Minibinder design against a Lacibacter hemerythrin domain-containing protein

The target is a hemerythrin domain-containing protein from Lacibacter, possibly a single domain of it.

Target sequence: MKRAEQLQKLSHQHHNGLMAVLLLKKGIEKKAAVDVLSSFIVHCWENELRTHFIKEEVYLHPHFLHLPDLMPMYEQMKAEHHTMRRMIDAVRNGETSEELITSFYTQLEQHIRFEERELFAYIQEHILEEHFAALEKSLGVLTASACSDYPIKFWE

Starting binder sequence: DEAEEIRKKAEDLVERVAKENLSPEELQEILKELARLLLKGSDYDDAYDTASAALKRFFEIIHERQ

The two are predicted to dock like this:
Amino acid sequence: MKRAEQLQKLSHQHHNGLMAVLLLKKGIEKKAAVDVLSSFIVHCWENELRTHFIKEEVYLHPHFLHLPDLMPMYEQMKAEHHTMRRMIDAVRNGETSEELITSFYTQLEQHIRFEERELFAYIQEHILEEHFAALEKSLGVLTASACSDYPIKFWE
Amino acid sequence: DEAEEIRKKAEDLVERVAKENLSPEELQEILKELARLLLKGSDYDDAYDTASAALKRFFEIIHERQ
């Protein structure tokens, strides 16, 4: 019923990721310049997504040691994070296109859905709450800002 | 360079965990530093891989001691 408090904090950050997906979809629909959309993607990565992915990788790691059946889902999460890091590298190197932007937000949306519907649901059923609380307190120094703060409102 | 510094620091932190009898507070500080190294290394595949392996080893050591 109610998701564990620590997973709720990660889930709240997923709302920002889905907002970024929505804004990118609108940008493509409105024929925004590829350079503007690419800059927005890098902005979201540097200010929010990169930190969020690291929190997930560190925060969820100890649980697969207690739940070995979790290992394939944890590795899927890391592989999807890696795929998106590669897309960010391509954007930064000027290897960007409408196709890459569409692939990125499609991957990001599917990734968030996988985490919410499969990974977090499995962890919620099997996890000891006290392990989450201690770990999240340790990770509280990592920072992020919202993607919607991007100054060029290409989605309008 | 920054990637080499990240690798050296991650390896040193895991060696401390493996060889020292650290308090829970000290282990939390090491975990924070490993997380910071992962964040710093997230744009450099080899630095990221080293920091990720260090994190895995950190948790394996702690788990074996339970």

All structures and effects here come from comparing computer predictions of the complex, and none is measured.

Mutant 1. Binder L38→F + K56→I is predicted to be strongly deleterious. In the starting design, L38 on helix 2 lies against target I54, and K56 on helix 3 against target H61. The mutant has no reliably placed complex, so its new contacts are unknown. The aromatic ring may crowd I54, but either replacement could be responsible.

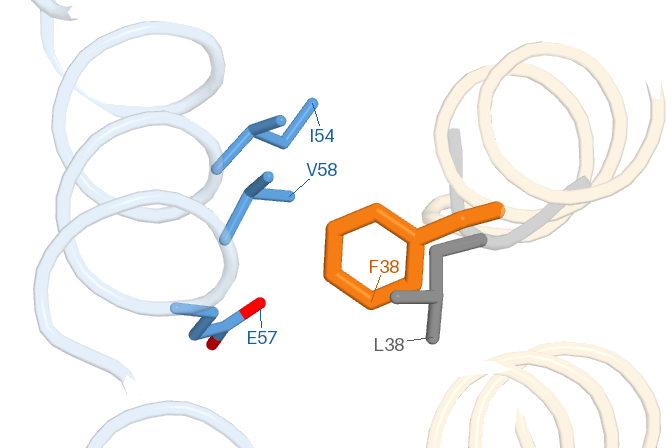
Binder L38→F near target I54, E57 and V58, with the old side chain in gray, the new one in orange and target residues in blue. Here and below, any dashes link polar atoms that lie close in one sampled model; the text goes by what most predictions agree on, which may be fewer bonds.

Mutant 2. With binder A35→L + F59→L, predicted affinity decreases sharply. A35 on helix 2 sits against target V58, while F59 on helix 3 covers target H61 and P62. The model finds no convincing arrangement for the mutant. Leucine may be too large for the space alanine occupies, and a poor substitute for the flat ring at 59.

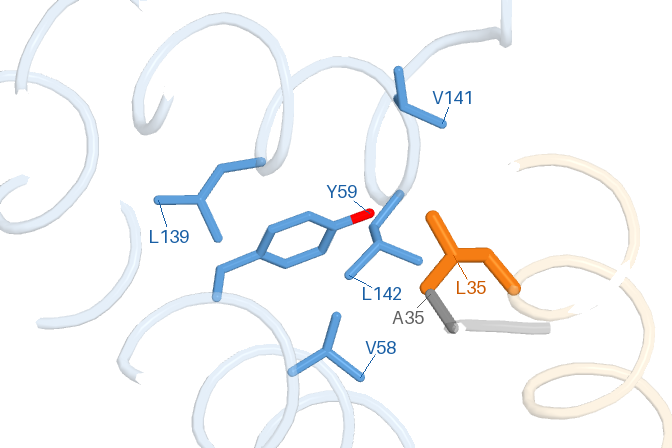
Binder A35→L beside target V58, Y59 and L142.

Mutant 3. Binder L31→D + F59→M causes a large decrease in predicted affinity. L31 on helix 2 is another partner of target V58, and the mutant cannot be positioned with confidence. A carboxylate is costly to bury against valine, while methionine lacks the ring that meets target H61 and P62. Both are plausible causes.

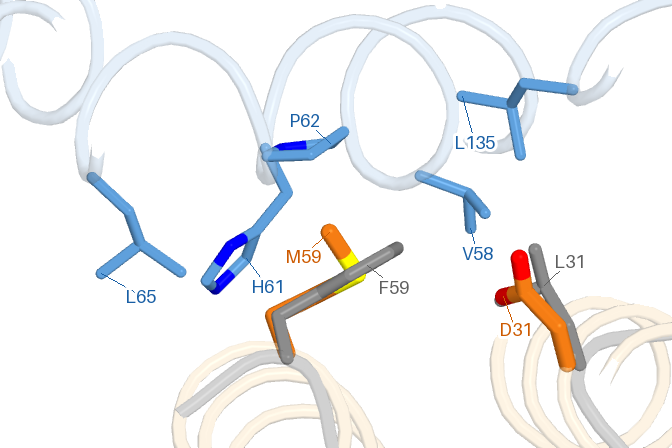
Binder L31→D + F59→M, overlaid on the earlier pose, with target V58, H61 and P62.

Mutant 4. The pair L39→F + L55→Q is predicted to be deleterious. Binder L39 on helix 2 rests on target R50 and I54, and its backbone hydrogen-bonds to R50. Binder L55 on helix 3 contacts target V58. The mutant's placement is uncertain, perhaps because of extra bulk at 39 or a polar amide facing a nonpolar surface at 55.

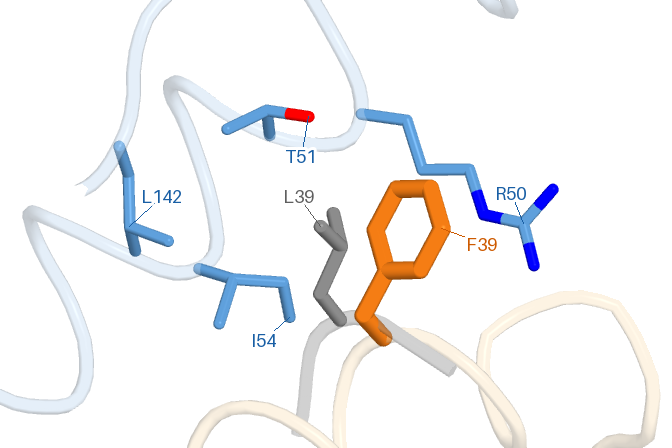
Binder L39→F near target R50, T51 and I54.

Mutant 5. Predicted affinity decreases steeply for binder L38→I + Y48→W + F59→V, and no dependable complex emerges. Y48 on helix 3 hydrogen-bonds to target E57 and leans on target R85, and tryptophan lacks its hydroxyl. Isoleucine and valine both branch close to the backbone, which may spoil the fit at target I54 and H61. The effects cannot be separated.

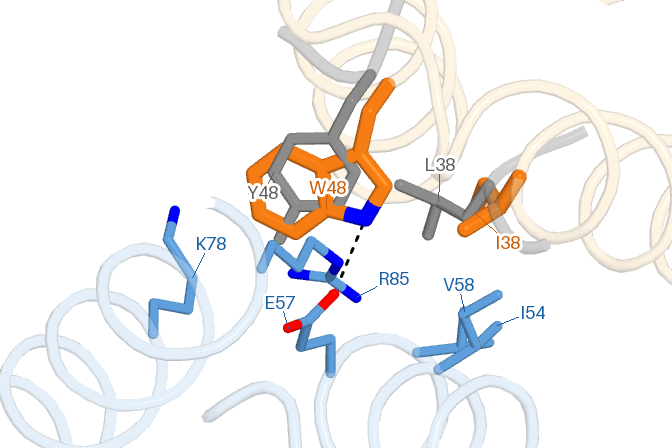
Binder Y48→W + L38→I with target I54, E57 and R85.

Mutant 6. Binder L39→I + S42→R is predicted to be highly deleterious. Both original residues, on helix 2, hydrogen-bond to target R50, with L39 using its backbone. The model cannot settle on a position for the mutant. Arginine at 42 would bring positive charge toward target R50 and R85, a likely source of repulsion, although isoleucine may also fit poorly.

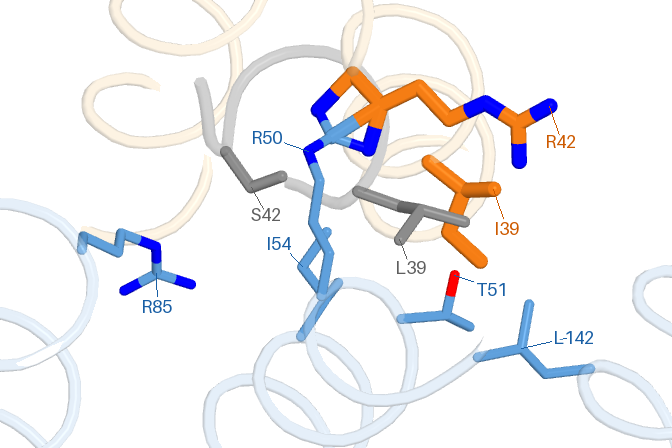
Binder L39→I + S42→R near target R50, I54 and R85.

Mutant 7. For binder L31→K + L38→Y + L39→M, the decrease in predicted affinity is large. These leucines form a nonpolar stripe along helix 2 that meets target V58, I54 and R50. Adding charge, aromatic bulk and flexibility together probably disrupts that stripe, though the complex is too uncertain to show how.

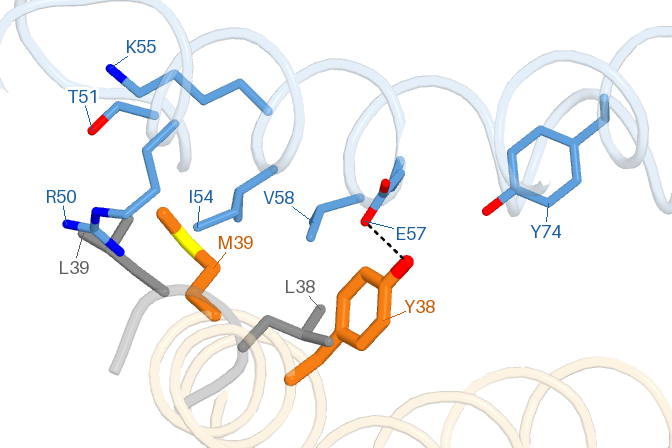
Binder L39→M + L38→Y among target R50, I54 and V58.

Mutant 8. Binder L38→Q + S42→G + F59→Y is predicted to be strongly deleterious, and yields no trustworthy pose. Glutamine makes the partner of target I54 polar. Glycine removes the hydroxyl available to target R50 and tends to loosen helices, while tyrosine adds a hydroxyl to the ring near target H61. The starting design remains the running best.

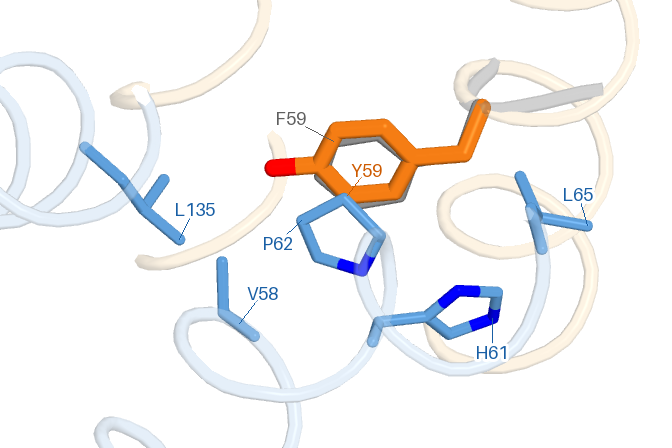
Binder F59→Y, overlaid on the earlier pose, with target V58, H61 and P62.

Mutant 9. With binder D1→S + F59→Y, predicted affinity increases. Y59 keeps the ring contacts with target H61 and P62, reaches target L65, and hydrogen-bonds to the backbone of target V58. Position 1 has no lasting contact in either form, so tyrosine is the likelier contributor. This also suggests that mutant 8 suffers from its replacements at 38 or 42. Both replacements enter the running best.

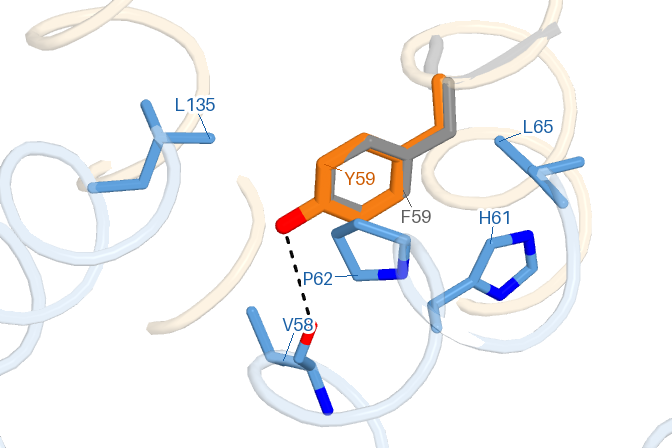
Binder F59→Y beside target V58, H61, P62 and L65.

Mutant 10. Binder I30→V + S42→T + H63→F is predicted to be beneficial. T42 trades serine's hydrogen bond to target R50 for packing against target I54 and R85, plausibly helped by its extra methyl group. Position 63 on helix 3 moves from target L65 to target H63, and position 30 stays out of steady contact. The binder also shifts: its L31 leaves target L135 for target Y59 and F64, and its L39 loses the backbone bond to target R50. The gain may reflect this repositioning as much as any single side chain. All three replacements are carried forward.

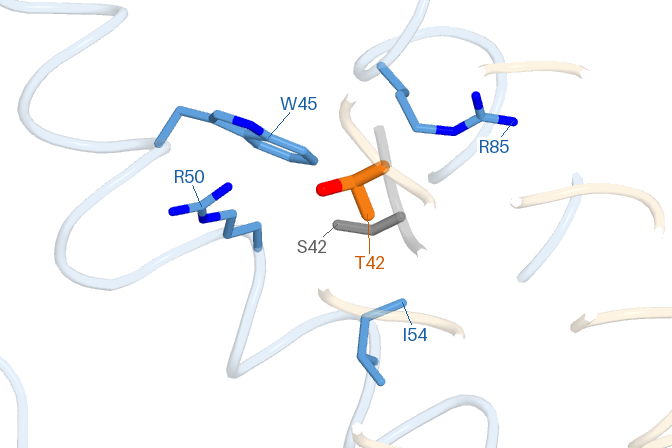
Binder S42→T with target W45, R50, I54 and R85.

Mutant 11. A large decrease in predicted affinity follows binder Y48→K + Q66→K, with no credible placement on the target. The terminal Q66 only grazes target H66, whereas Y48 bonds to target E57 and lies against R85. Losing the ring and putting a positive charge beside that arginine is the more probable cause.

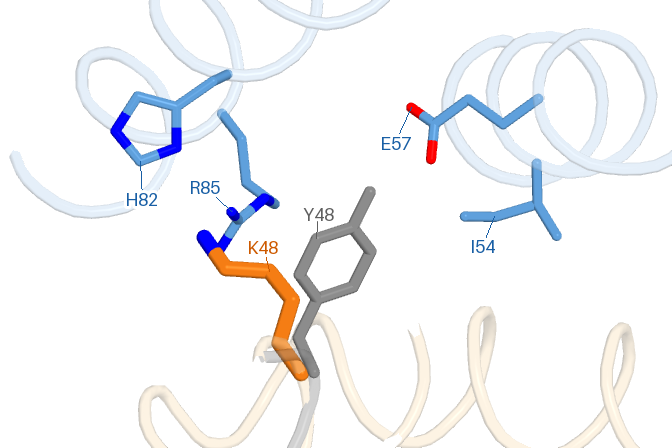
Binder Y48→K, overlaid on the earlier pose, near target I54, E57 and R85.

Mutant 12. Binder T42→D + F63→H is predicted to be neutral. D42 exchanges packing on target I54 and R85 for a salt bridge with target R50, and histidine at 63 still contacts target H63. Binder L39 recovers its backbone bond to target R50, and binder Y48 gains a hydrogen bond to target R85. The polar gains may offset the lost packing. The running best is unchanged.

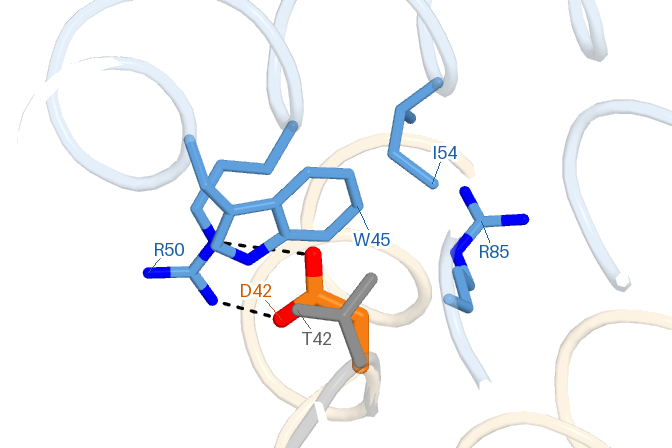
Binder T42→D with target R50, I54 and R85.

Mutant 13. Predicted affinity decreases markedly with binder L38→Q + L55→Y. The leucines cover target I54 and V58 respectively, and without them the model gives no reliable complex. A polar amide and a bulky phenol probably match these aliphatic side chains poorly, although neither is tested alone.

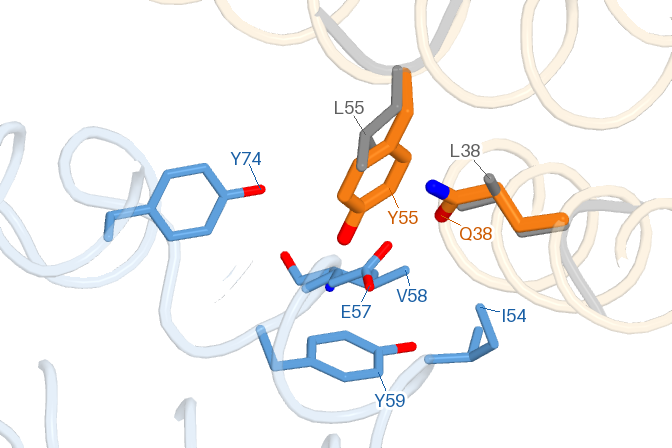
Binder L55→Y + L38→Q, overlaid on the earlier pose, with target I54, V58 and Y59.

Mutant 14. Binder L31→A + L39→V is predicted to be very deleterious. L31 spans target V58, Y59 and F64, but alanine only brushes target L135. V39 contacts target I54 in place of R50. The binder shifts, and its Y59 and F63 lose their packing on target H63, with binder Y59 also leaving target F64 for P62 and L135. The shorter side chains seem unable to hold the previous arrangement.

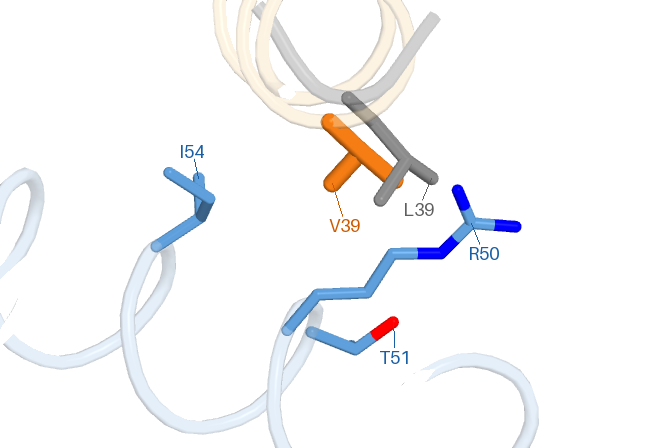
Binder L39→V near target R50, T51 and I54.

Mutant 15. Binder Q28→D + K32→A increases predicted affinity. Q28 makes only glancing contact with target F64 and S138, and D28 has no steady partner. K32 on helix 2 skims target Y59, as does A32, which also just reaches target V141. Elsewhere, binder Y48 gains a hydrogen bond to target R85, but that bond also appears in the neutral mutant 12. The contacts do not clearly explain the gain. Both replacements join the running best.

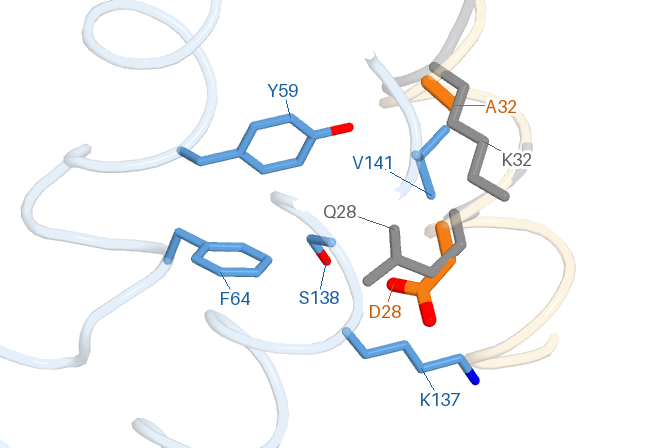
Binder Q28→D + K32→A near target Y59, F64, S138 and V141.

Mutant 16. The combination T42→L + Y59→L is predicted to be severely deleterious. In the running best, binder T42 packs against target W45 and I54 and hydrogen-bonds to R50. Binder Y59 lies against target H61, H63 and F64, bonds to the backbone of V58, and uses its own backbone to bond to target H63. The mutant's position is unresolved. Leucine offers no side-chain hydrogen bond at either site, and no ring at 59, which may account for the loss.

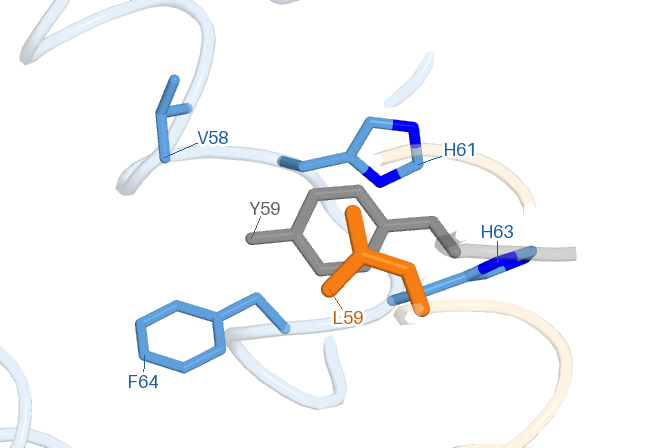
Binder Y59→L with target V58, H61, H63 and F64.

Mutant 17. With binder L39→A + Y44→N, predicted affinity decreases greatly. A39 makes a backbone hydrogen bond to target R50 but loses leucine's packing on R50 and I54. Position 44, in a loop, has no steady target contact before or after. The binder shifts, pulling its L31 off target Y59 and F64 and its A35 off target V58. New contacts with target F132, S138 and R85 apparently do not compensate. The shortened side chain at 39 is the likelier cause, though an effect on the loop is possible.

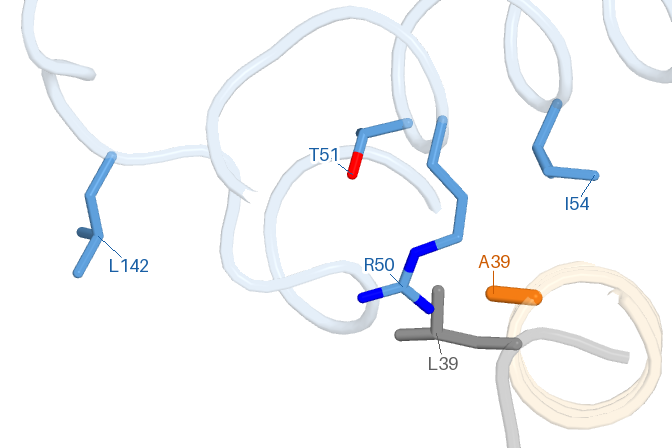
Binder L39→A near target R50, T51 and I54.

The overall best is mutant 15, which carries D1→S + Q28→D + I30→V + K32→A + S42→T + F59→Y + H63→F. Its modelled interface is confident, and its predicted affinity is far above that of the starting design.

Final binder sequence: SEAEEIRKKAEDLVERVAKENLSPEELDEVLAELARLLLKGTDYDDAYDTASAALKRFYEIIFERQ

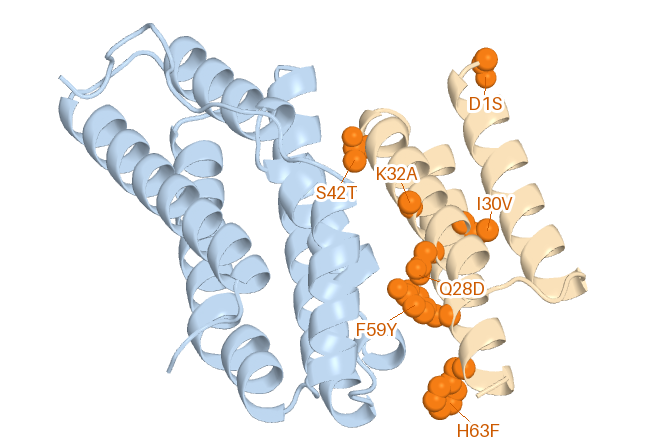
The final complex, with the target in pale blue, the binder in pale orange and side chains that differ from the start as orange spheres.

The predictions favor a binder that covers target I54 and V58 with closely fitting aliphatic side chains: leucine at binder positions 31, 38, 39 and 55, and alanine at 35. Every mutant altering this set is predicted to be deleterious, although each carries several replacements. On one side, the predictions favor tyrosine at binder 59, combining ring packing on target H61, H63 and F64 with a hydrogen bond to the backbone of V58. Binder 63 appears to accept phenylalanine or histidine.

On the other side, the favored designs keep binder Y48 against target E57 and R85, and a small polar residue at 42 near target R50, with threonine retained and aspartate apparently tolerated. Binder D43 forms salt bridges with target R50 and R92, and binder D45 with target R86 despite lying near target D89, though neither position is varied. The predictions argue against positive charge at binder 42 or 48, a nonaromatic residue at 59, and polar, bulkier or shorter replacements for the interface leucines.